Designing a small helical binder for FlgN

The target is the flagellar biosynthesis protein FlgN from Hafniaceae, a chaperone that assists the export of flagellar components. The site is a long, mostly helical surface where hydrophobic side chains mingle with polar and charged ones.

Target sequence: MTTPAQKVNTLIQDIVSDRKIYIELIGQLEKQRAYIIARNADDLSTLNHELVENYQRLTESAQKRHDILQSLGVAGGRKGITDLFARLPEQHQPKINALWADLEQQARRCKEINERNGVMLNMQQDIVNNLINVAQPEAYLYQEG

Starting binder, a two-helix minibinder of 63 residues: MKSREEIRQMIREVAKLFKAFDSVAKHVLKNGGDQKGYDTLIFFLLALYKFQDEIFELLIEEE

Structure prediction before any mutation:
Amino acid sequence: MTTPAQKVNTLIQDIVSDRKIYIELIGQLEKQRAYIIARNADDLSTLNHELVENYQRLTESAQKRHDILQSLGVAGGRKGITDLFARLPEQHQPKINALWADLEQQARRCKEINERNGVMLNMQQDIVNNLINVAQPEAYLYQEG
Amino acid sequence: MKSREEIRQMIREVAKLFKAFDSVAKHVLKNGGDQKGYDTLIFFLLALYKFQDEIFELLIEEE
Repeated sequence: MTTPAQKVNTLIQDIVSDRKIYIELIGQLEKQRAYIIARNADDLSTLNHELVENYQRLTESAQKRHDILQSLGVAGGRKGITDLFARLPEQHQPKINALWADLEQQARRCKEINERNGVMLNMQQDIVNNLINVAQPEAYLYQEG
Repeated sequence: MKSREEIRQMIREVAKLFKAFDSVAKHVLKNGGDQKGYDTLIFFLLALYKFQDEIFELLIEEE
């Protein structure tokens, strides 16, 4: 039987681990952009699998965090984290709240970088569609048939 | 709970797309940068981008 103090320690270690995964993802998303520009299909293939592995790790971590919070008698999400941290010794609250806020910031940065990559991908697709439309717009569509 | 199951399903669908991506990527490398092959890779990367946007949104909502 795990004690409440051990559960809180595990939760904090999980948050630190997730932060490292998000920082890894930031670098991978920057690499993704670079490989798209370079048309580096082989490295993109490898990177895609690495990205998926990290998404699986974060999903499993989110489930573990949810279960720990519920076993401590709080809600399984952001509200539960906030409620739990408010019950910890006051001297520890600034550092722990900063850790949680930093985790959210890393995740939002991943989303921002991904959005930038999406703009680039849409522009590349538009260039291809424009070339097809100028030369032979209907021929590309009829190749399906 | 529902959002995490949604993410797991999305990851499984993306894994299927990556098998096709890998095959096309090998073809592109073998044939010296086939433009049609690369255009197909862009299509898969657009799908991945949309999937990643939703995953990060769901993870932010949980965190």

All structures and changes in binding described here come from prediction, not measurement. Each design is made from, and compared with, the best one so far, called the template. Edits always refer to the binder.

What happens when Y38Q/Y49N turns two tyrosines into smaller amides? The pair is predicted to be neutral, and the template stays. Gln38 loses a hydrogen bond to the backbone of target Ile36 and only grazes Arg39, while Asn49 adds hydrogen bonds to target Asn114. The gains may offset the losses.

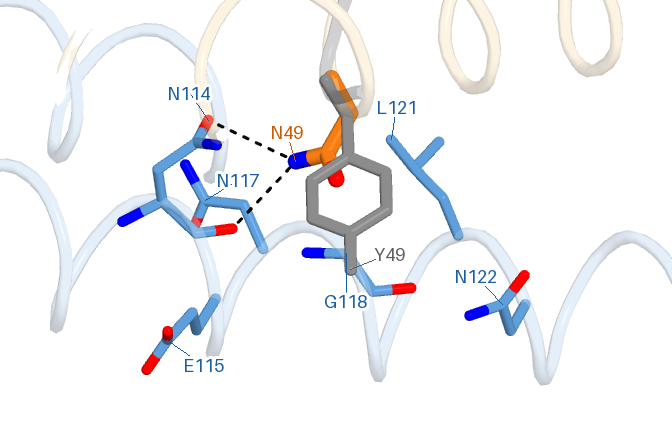
Y49N near target Asn114, Gly118 and Leu121, with the old side chain gray, the new one orange and target residues blue. Here and below, any dashes link polar atoms that lie close in one sampled model; the discussion ignores those that don't recur across predictions.

Does removing a negative charge with D53N matter? The edit is predicted to be harmless, but brings no gain and is not kept. A salt bridge to target Lys111 becomes a hydrogen bond, and the binder no longer holds a like charge beside target Glu115. Attraction and repulsion seem to fade together.

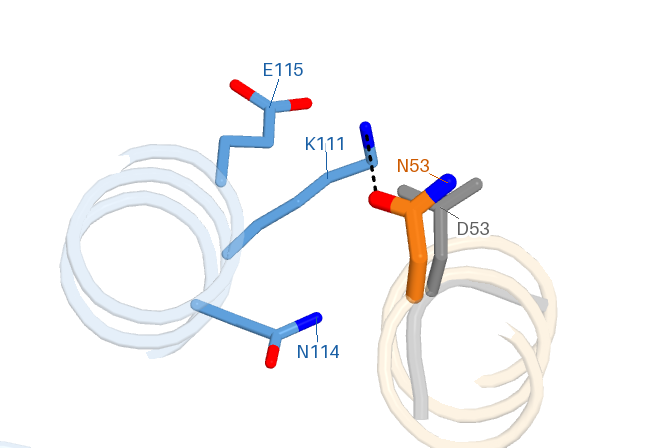
D53N beside target Lys111, Asn114 and Glu115.

How does I55V/E62D, which trims a carbon from each side chain, fare? Predicted affinity decreases, so both edits are dropped. Binder Ile55 rests against target Tyr55, which valine hardly reaches, whereas residue 62 only skims the target in either form. Lost hydrophobic contact is the likelier cause, though neither edit is tested alone.

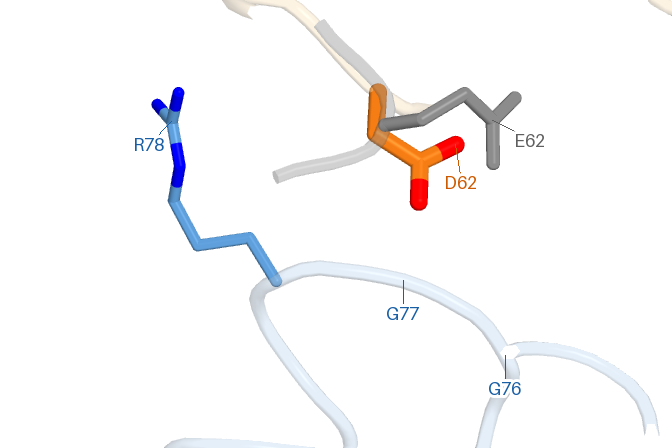
E62D near target Gly76, Gly77 and Arg78.

What if L45E puts an acid in place of a leucine? This is predicted to destabilize the complex, and the binder keeps Leu45. The leucine sits among target Ile36, Leu44 and Leu121. Glutamate gains hydrogen bonds to target Gln32 and Asn48 but loses Ile36, and those bonds probably cannot repay the cost of drawing a charge out of water into a greasy patch.

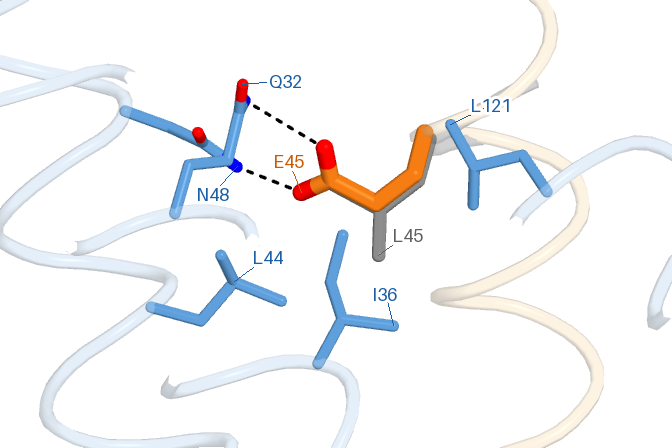
L45E among target Gln32, Ile36, Leu44, Asn48 and Leu121.

What comes of adding a hydroxyl on the first helix and shortening a side chain on the second, with F18Y/I60V? The pair is predicted to be strongly deleterious and is discarded. Binder residue 18 loses contact with target Asn48. Val60 retains target Arg108 but gives up Ala107, Lys111 and a backbone hydrogen bond to Arg78. The whole binder shifts, and either edit could be responsible.

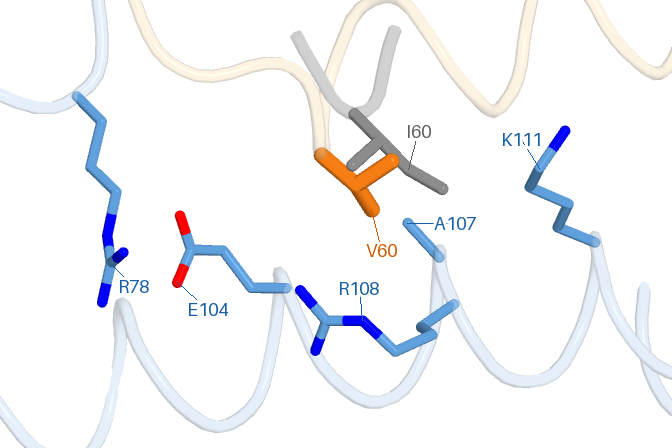
I60V near target Arg78, Ala107, Arg108 and Lys111.

Q52N keeps an amide but shortens its reach; what follows? It is predicted to be very harmful, so the template is unchanged. Binder Gln52 lies against target Tyr55 and hydrogen bonds to both Tyr55 and Asn114. With asparagine, the binder cannot be placed reliably, leaving no new contacts to inspect. Bridging those two target helices plausibly takes glutamine's full length.

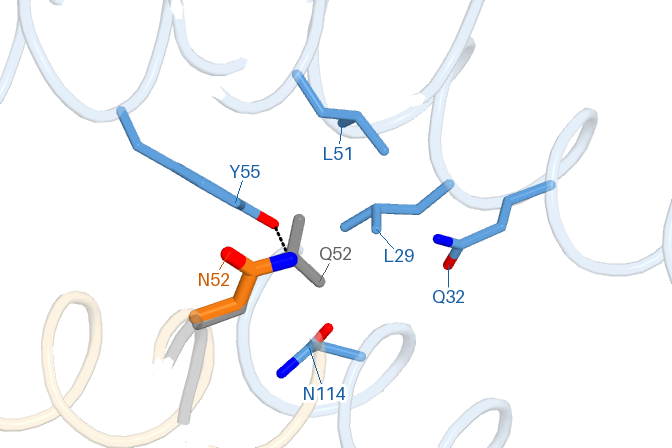
Q52N with target Gln32, Tyr55 and Asn114.

How does the target respond to an aromatic ring introduced by L59F? Predicted affinity increases, and this design becomes the template. Binder Leu59 meets target Leu58, while phenylalanine keeps that contact and also reaches Tyr22. The larger ring appears to fill hydrophobic space that leucine leaves open.

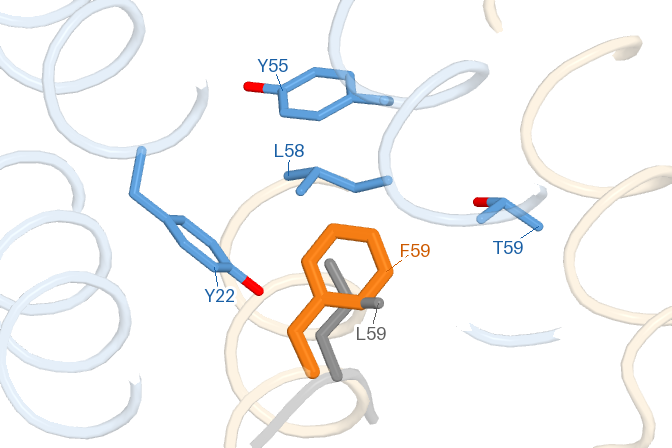
L59F among target Tyr22, Tyr55, Leu58 and Thr59.

What does R4V/A25L do at opposite ends of the first helix? It is predicted to stabilize the complex, and both edits enter the template. Val4 touches target Ala62 and Gln63 as arginine does, and Leu25 touches target Ala41 as alanine does. Elsewhere, binder Phe18 gains target Leu51 and binder Phe21 gains target Ile36, while binder Asp22 loses hydrogen bonds. The helix may settle into better hydrophobic contact, but neither edit can be credited alone.

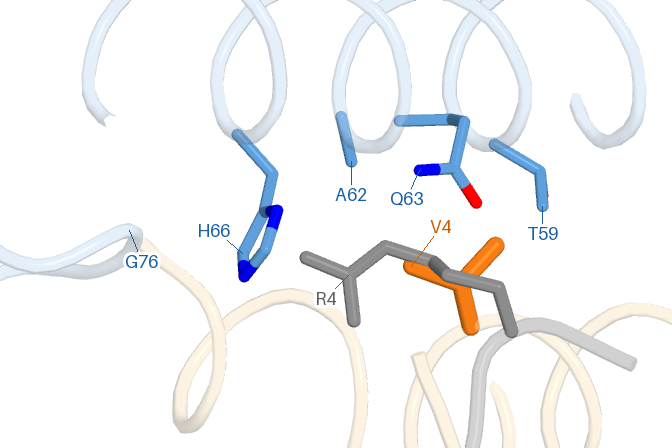
R4V near target Ala62, Gln63 and His66.

Do two conservative swaps, I7V/R8K, make a difference? They are expected to reduce affinity sharply and are set aside. Val7 preserves the contact with target Thr59. In the template, Arg8 forms a salt bridge with target Glu60 and a hydrogen bond to Gln63, whereas lysine simply leans against Thr59. This suggests that positive charge alone cannot replace arginine's reach and branched tip.

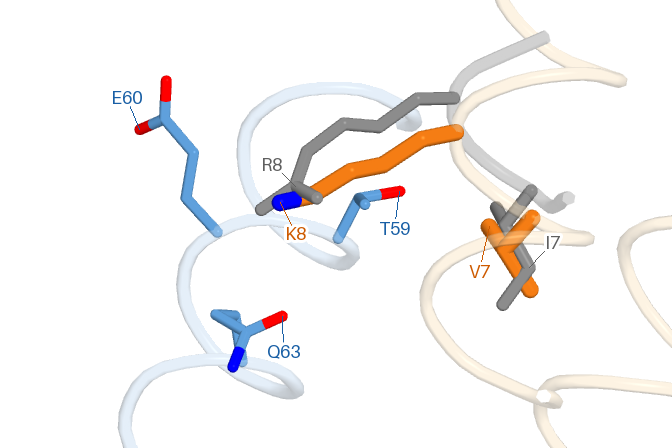
I7V/R8K facing target Thr59, Glu60 and Gln63.

What about making a leucine polar with L46Q? Predicted affinity holds about steady, and the template stands. Both side chains make only glancing contact with target Asn122 and Gln125, so there is apparently little to lose, unlike at the neighboring binder Leu45.

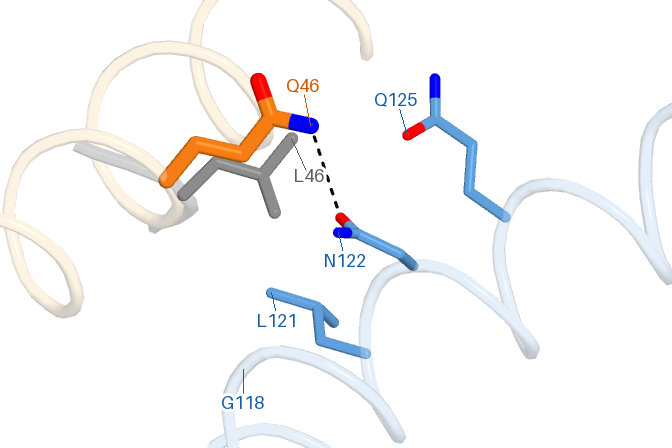
L46Q near target Leu121, Asn122 and Gln125.

What is the effect of removing two acids with D39Q/E63L? The pair is predicted to be beneficial and is carried forward. Asp39 has no lasting partner, and Gln39 just brushes target Asn129 and Ile132. At the binder's tip, Leu63 gives up glutamate's hydrogen bond to target Tyr22 and salt bridge with Arg65, but stays against Trp100, Leu103 and Glu104. Leucine may suit that largely hydrophobic patch better. New hydrogen bonds from binder Tyr38 and the backbone of binder Glu62 could also contribute, and the edits' shares are unknown.

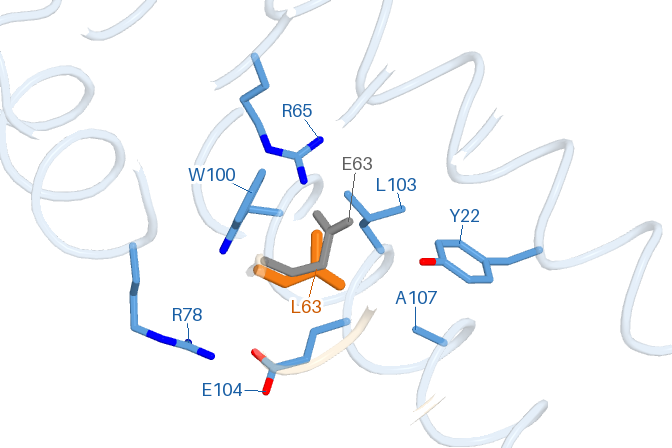
E63L with target Tyr22, Arg65, Trp100, Leu103 and Glu104.

Where does V4R/F21Q lead, restoring an arginine while replacing a ring with an amide? Predicted affinity decreases steeply, and neither edit is retained. Arg4 adds hydrogen bonds to target Gln63 and His66. However, binder Phe21 covers target Ile36 and Leu44, while glutamine makes only faint contact with Leu44 and Asn48. Since the starting binder accommodates Arg4, the missing ring is the stronger suspect, though binder Arg8 also loses its salt bridge.

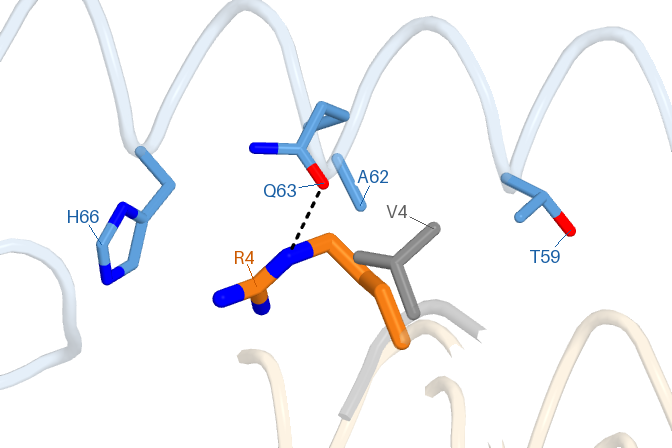
V4R beside target Ala62, Gln63 and His66.

Does E62M, near the end of the second helix, change anything? It is predicted to be neutral, so Glu62 remains. Methionine adds contact with target Ala62 to no evident benefit. The hydrogen bond to target Arg65 comes from the binder's backbone and survives the swap, which may explain the tolerance.

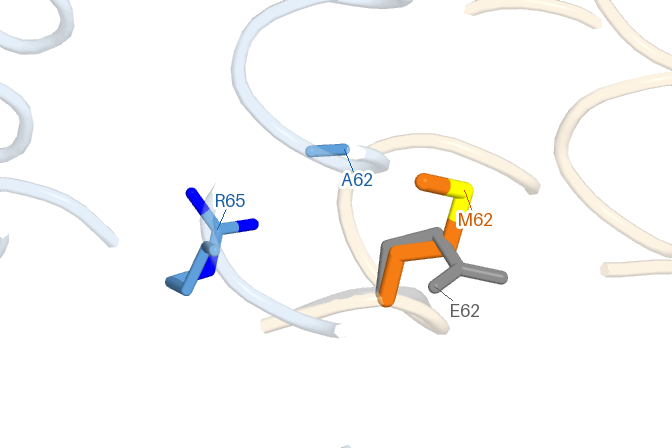
E62M next to target Ala62 and Arg65.

How does the valine at position 7 behave with a different partner, in I7V/E62Q? This design is predicted to be harmless, without displacing the template. Val7 still meets target Thr59, and Gln62 acts like methionine, touching target Ala62 and keeping the backbone bond to Arg65. The result points toward R8K as the source of the earlier predicted loss, although the template has changed since then.

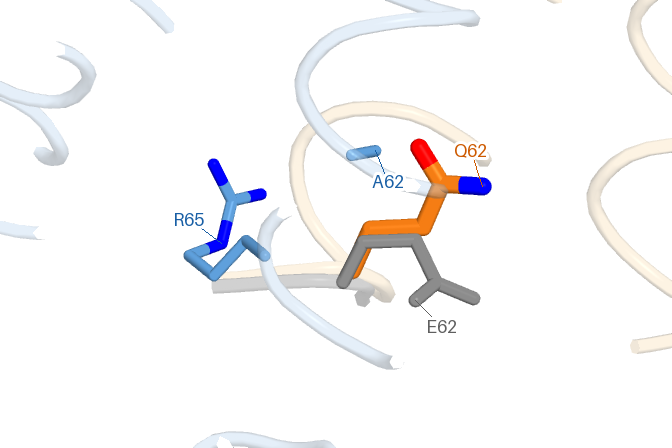
E62Q next to target Ala62 and Arg65.

What results from Q39R/Y49N, which adds a positive charge and removes a ring? The combination is predicted to be deleterious and is left behind. Arg39 lies along target Val128 and Ile132. Asn49 again adds hydrogen bonds to target Asn114, but lacks tyrosine's contacts with Asn117 and Gly118. Because Y49N also appears in a neutral design, the arginine may be at fault, or the ring may matter more in this template. The contacts do not settle it.

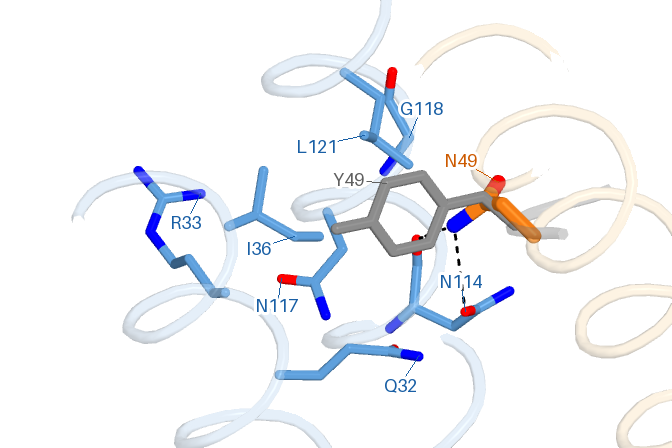
Y49N among target Asn114, Asn117, Gly118 and Leu121.

And if D53L/F56I replaces an acid and a ring with branched hydrocarbons? This is predicted to destabilize the complex severely, and the template is retained. Leu53 cannot form the salt bridge to target Lys111. Ile56 keeps target Cys110, Lys111 and Asn114 but no longer extends across to target Leu29 and Tyr55. As D53N gives up the same salt bridge at no clear predicted cost, losing the ring probably matters more, though leucine also lacks asparagine's hydrogen bond.

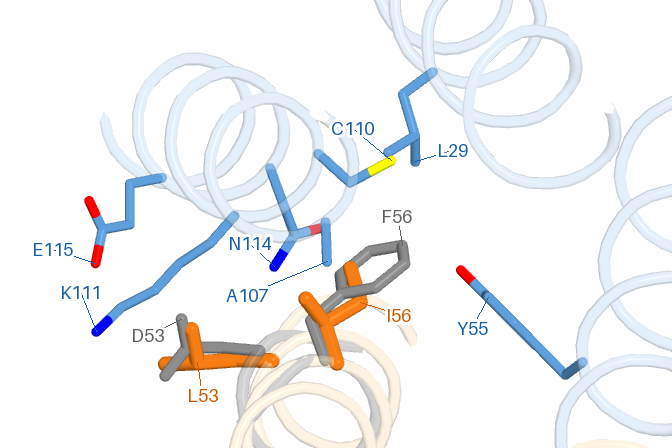
D53L/F56I with target Leu29, Tyr55, Cys110, Lys111 and Glu115.

What do two new tyrosines, Q39Y/I42Y, bring? Predicted affinity is essentially unchanged, and they are not adopted. Tyr39 makes firmer contact with target Ile132, and binder residue 42 trades target Gln125 for Leu121. Meanwhile, binder Tyr38 lets go of target Arg39, so the added bulk seems mainly to redistribute contact.

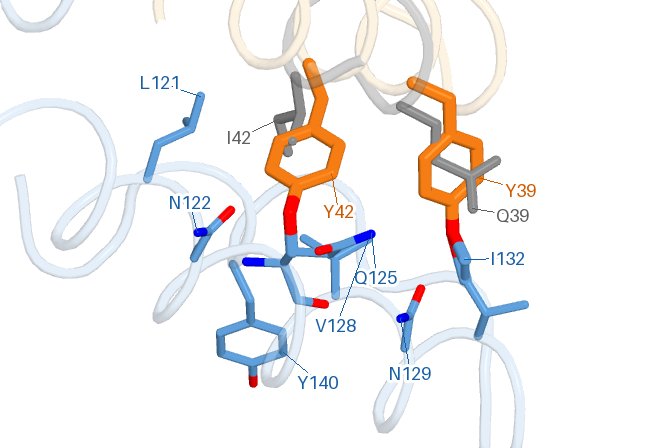
Q39Y/I42Y near target Leu121, Gln125, Val128 and Ile132.

How does D22M/Q39H, with one edit on each helix, compare? It is predicted to be neutral, leaving the template in place. Met22 settles against target Ala41, Leu44 and Ser45, a surface that aspartate scarcely engages, while His39 only grazes target Asn129. Binder Lys26 and Tyr38 lose contacts, perhaps cancelling the gain.

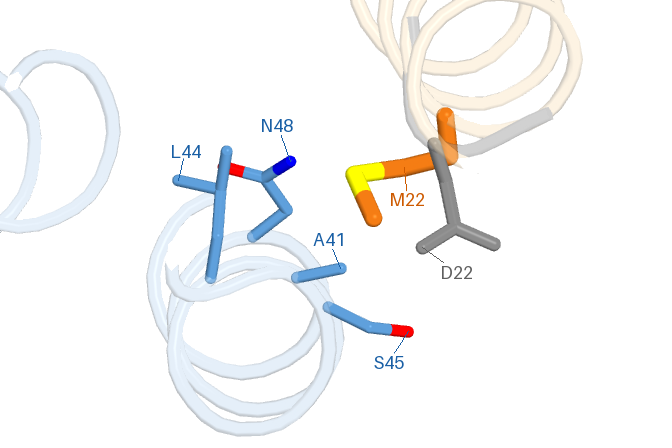
D22M beside target Ala41, Leu44, Ser45 and Asn48.

The best design overall carries R4V/A25L/D39Q/L59F/E63L. It is predicted to bind far better than the starting binder, and its interface is modelled with confidence.

Final sequence: MKSVEEIRQMIREVAKLFKAFDSVLKHVLKNGGDQKGYQTLIFFLLALYKFQDEIFELFIEEL

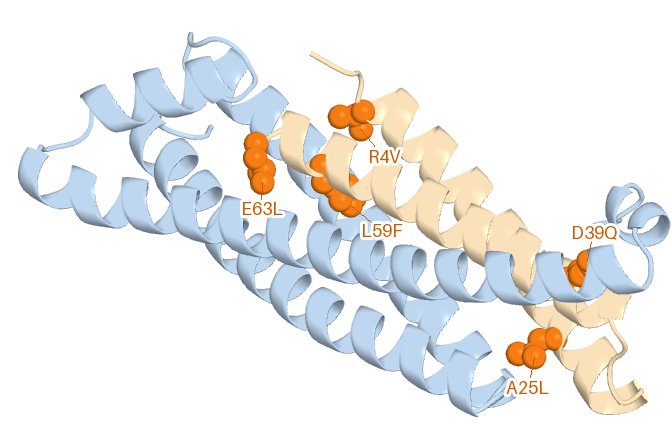
The whole final complex, with the target pale blue, the binder pale orange and side chains that differ from the start as orange spheres.

Against FlgN, the predictions favor a long hydrophobic face with side chains large enough to reach their partners. Binder Phe56 and Ile55 meet target Tyr55, binder Phe59 reaches target Tyr22 and Leu58, and binder Phe21 and Leu45 cover the patch around target Ile36. The ring at 59 and the leucine at 45 are supported by single edits. Evidence for the others comes from pairs, as it does for keeping binder Phe18 and Ile60 and for hydrophobic residues at 4, 25 and 63.

The predictions also favor long polar side chains at specific points: glutamine at binder position 52, linking target Tyr55 and Asn114, and probably arginine at position 8, facing target Glu60. Binder positions 46 and 62 tolerate the substitutions tried, 53 accepts asparagine, and 39 accepts several uncharged residues. The changes to avoid are a negative charge at 45, a shorter amide at 52 and, most likely, smaller side chains along the hydrophobic face, where new hydrogen bonds do not reliably make up for lost packing.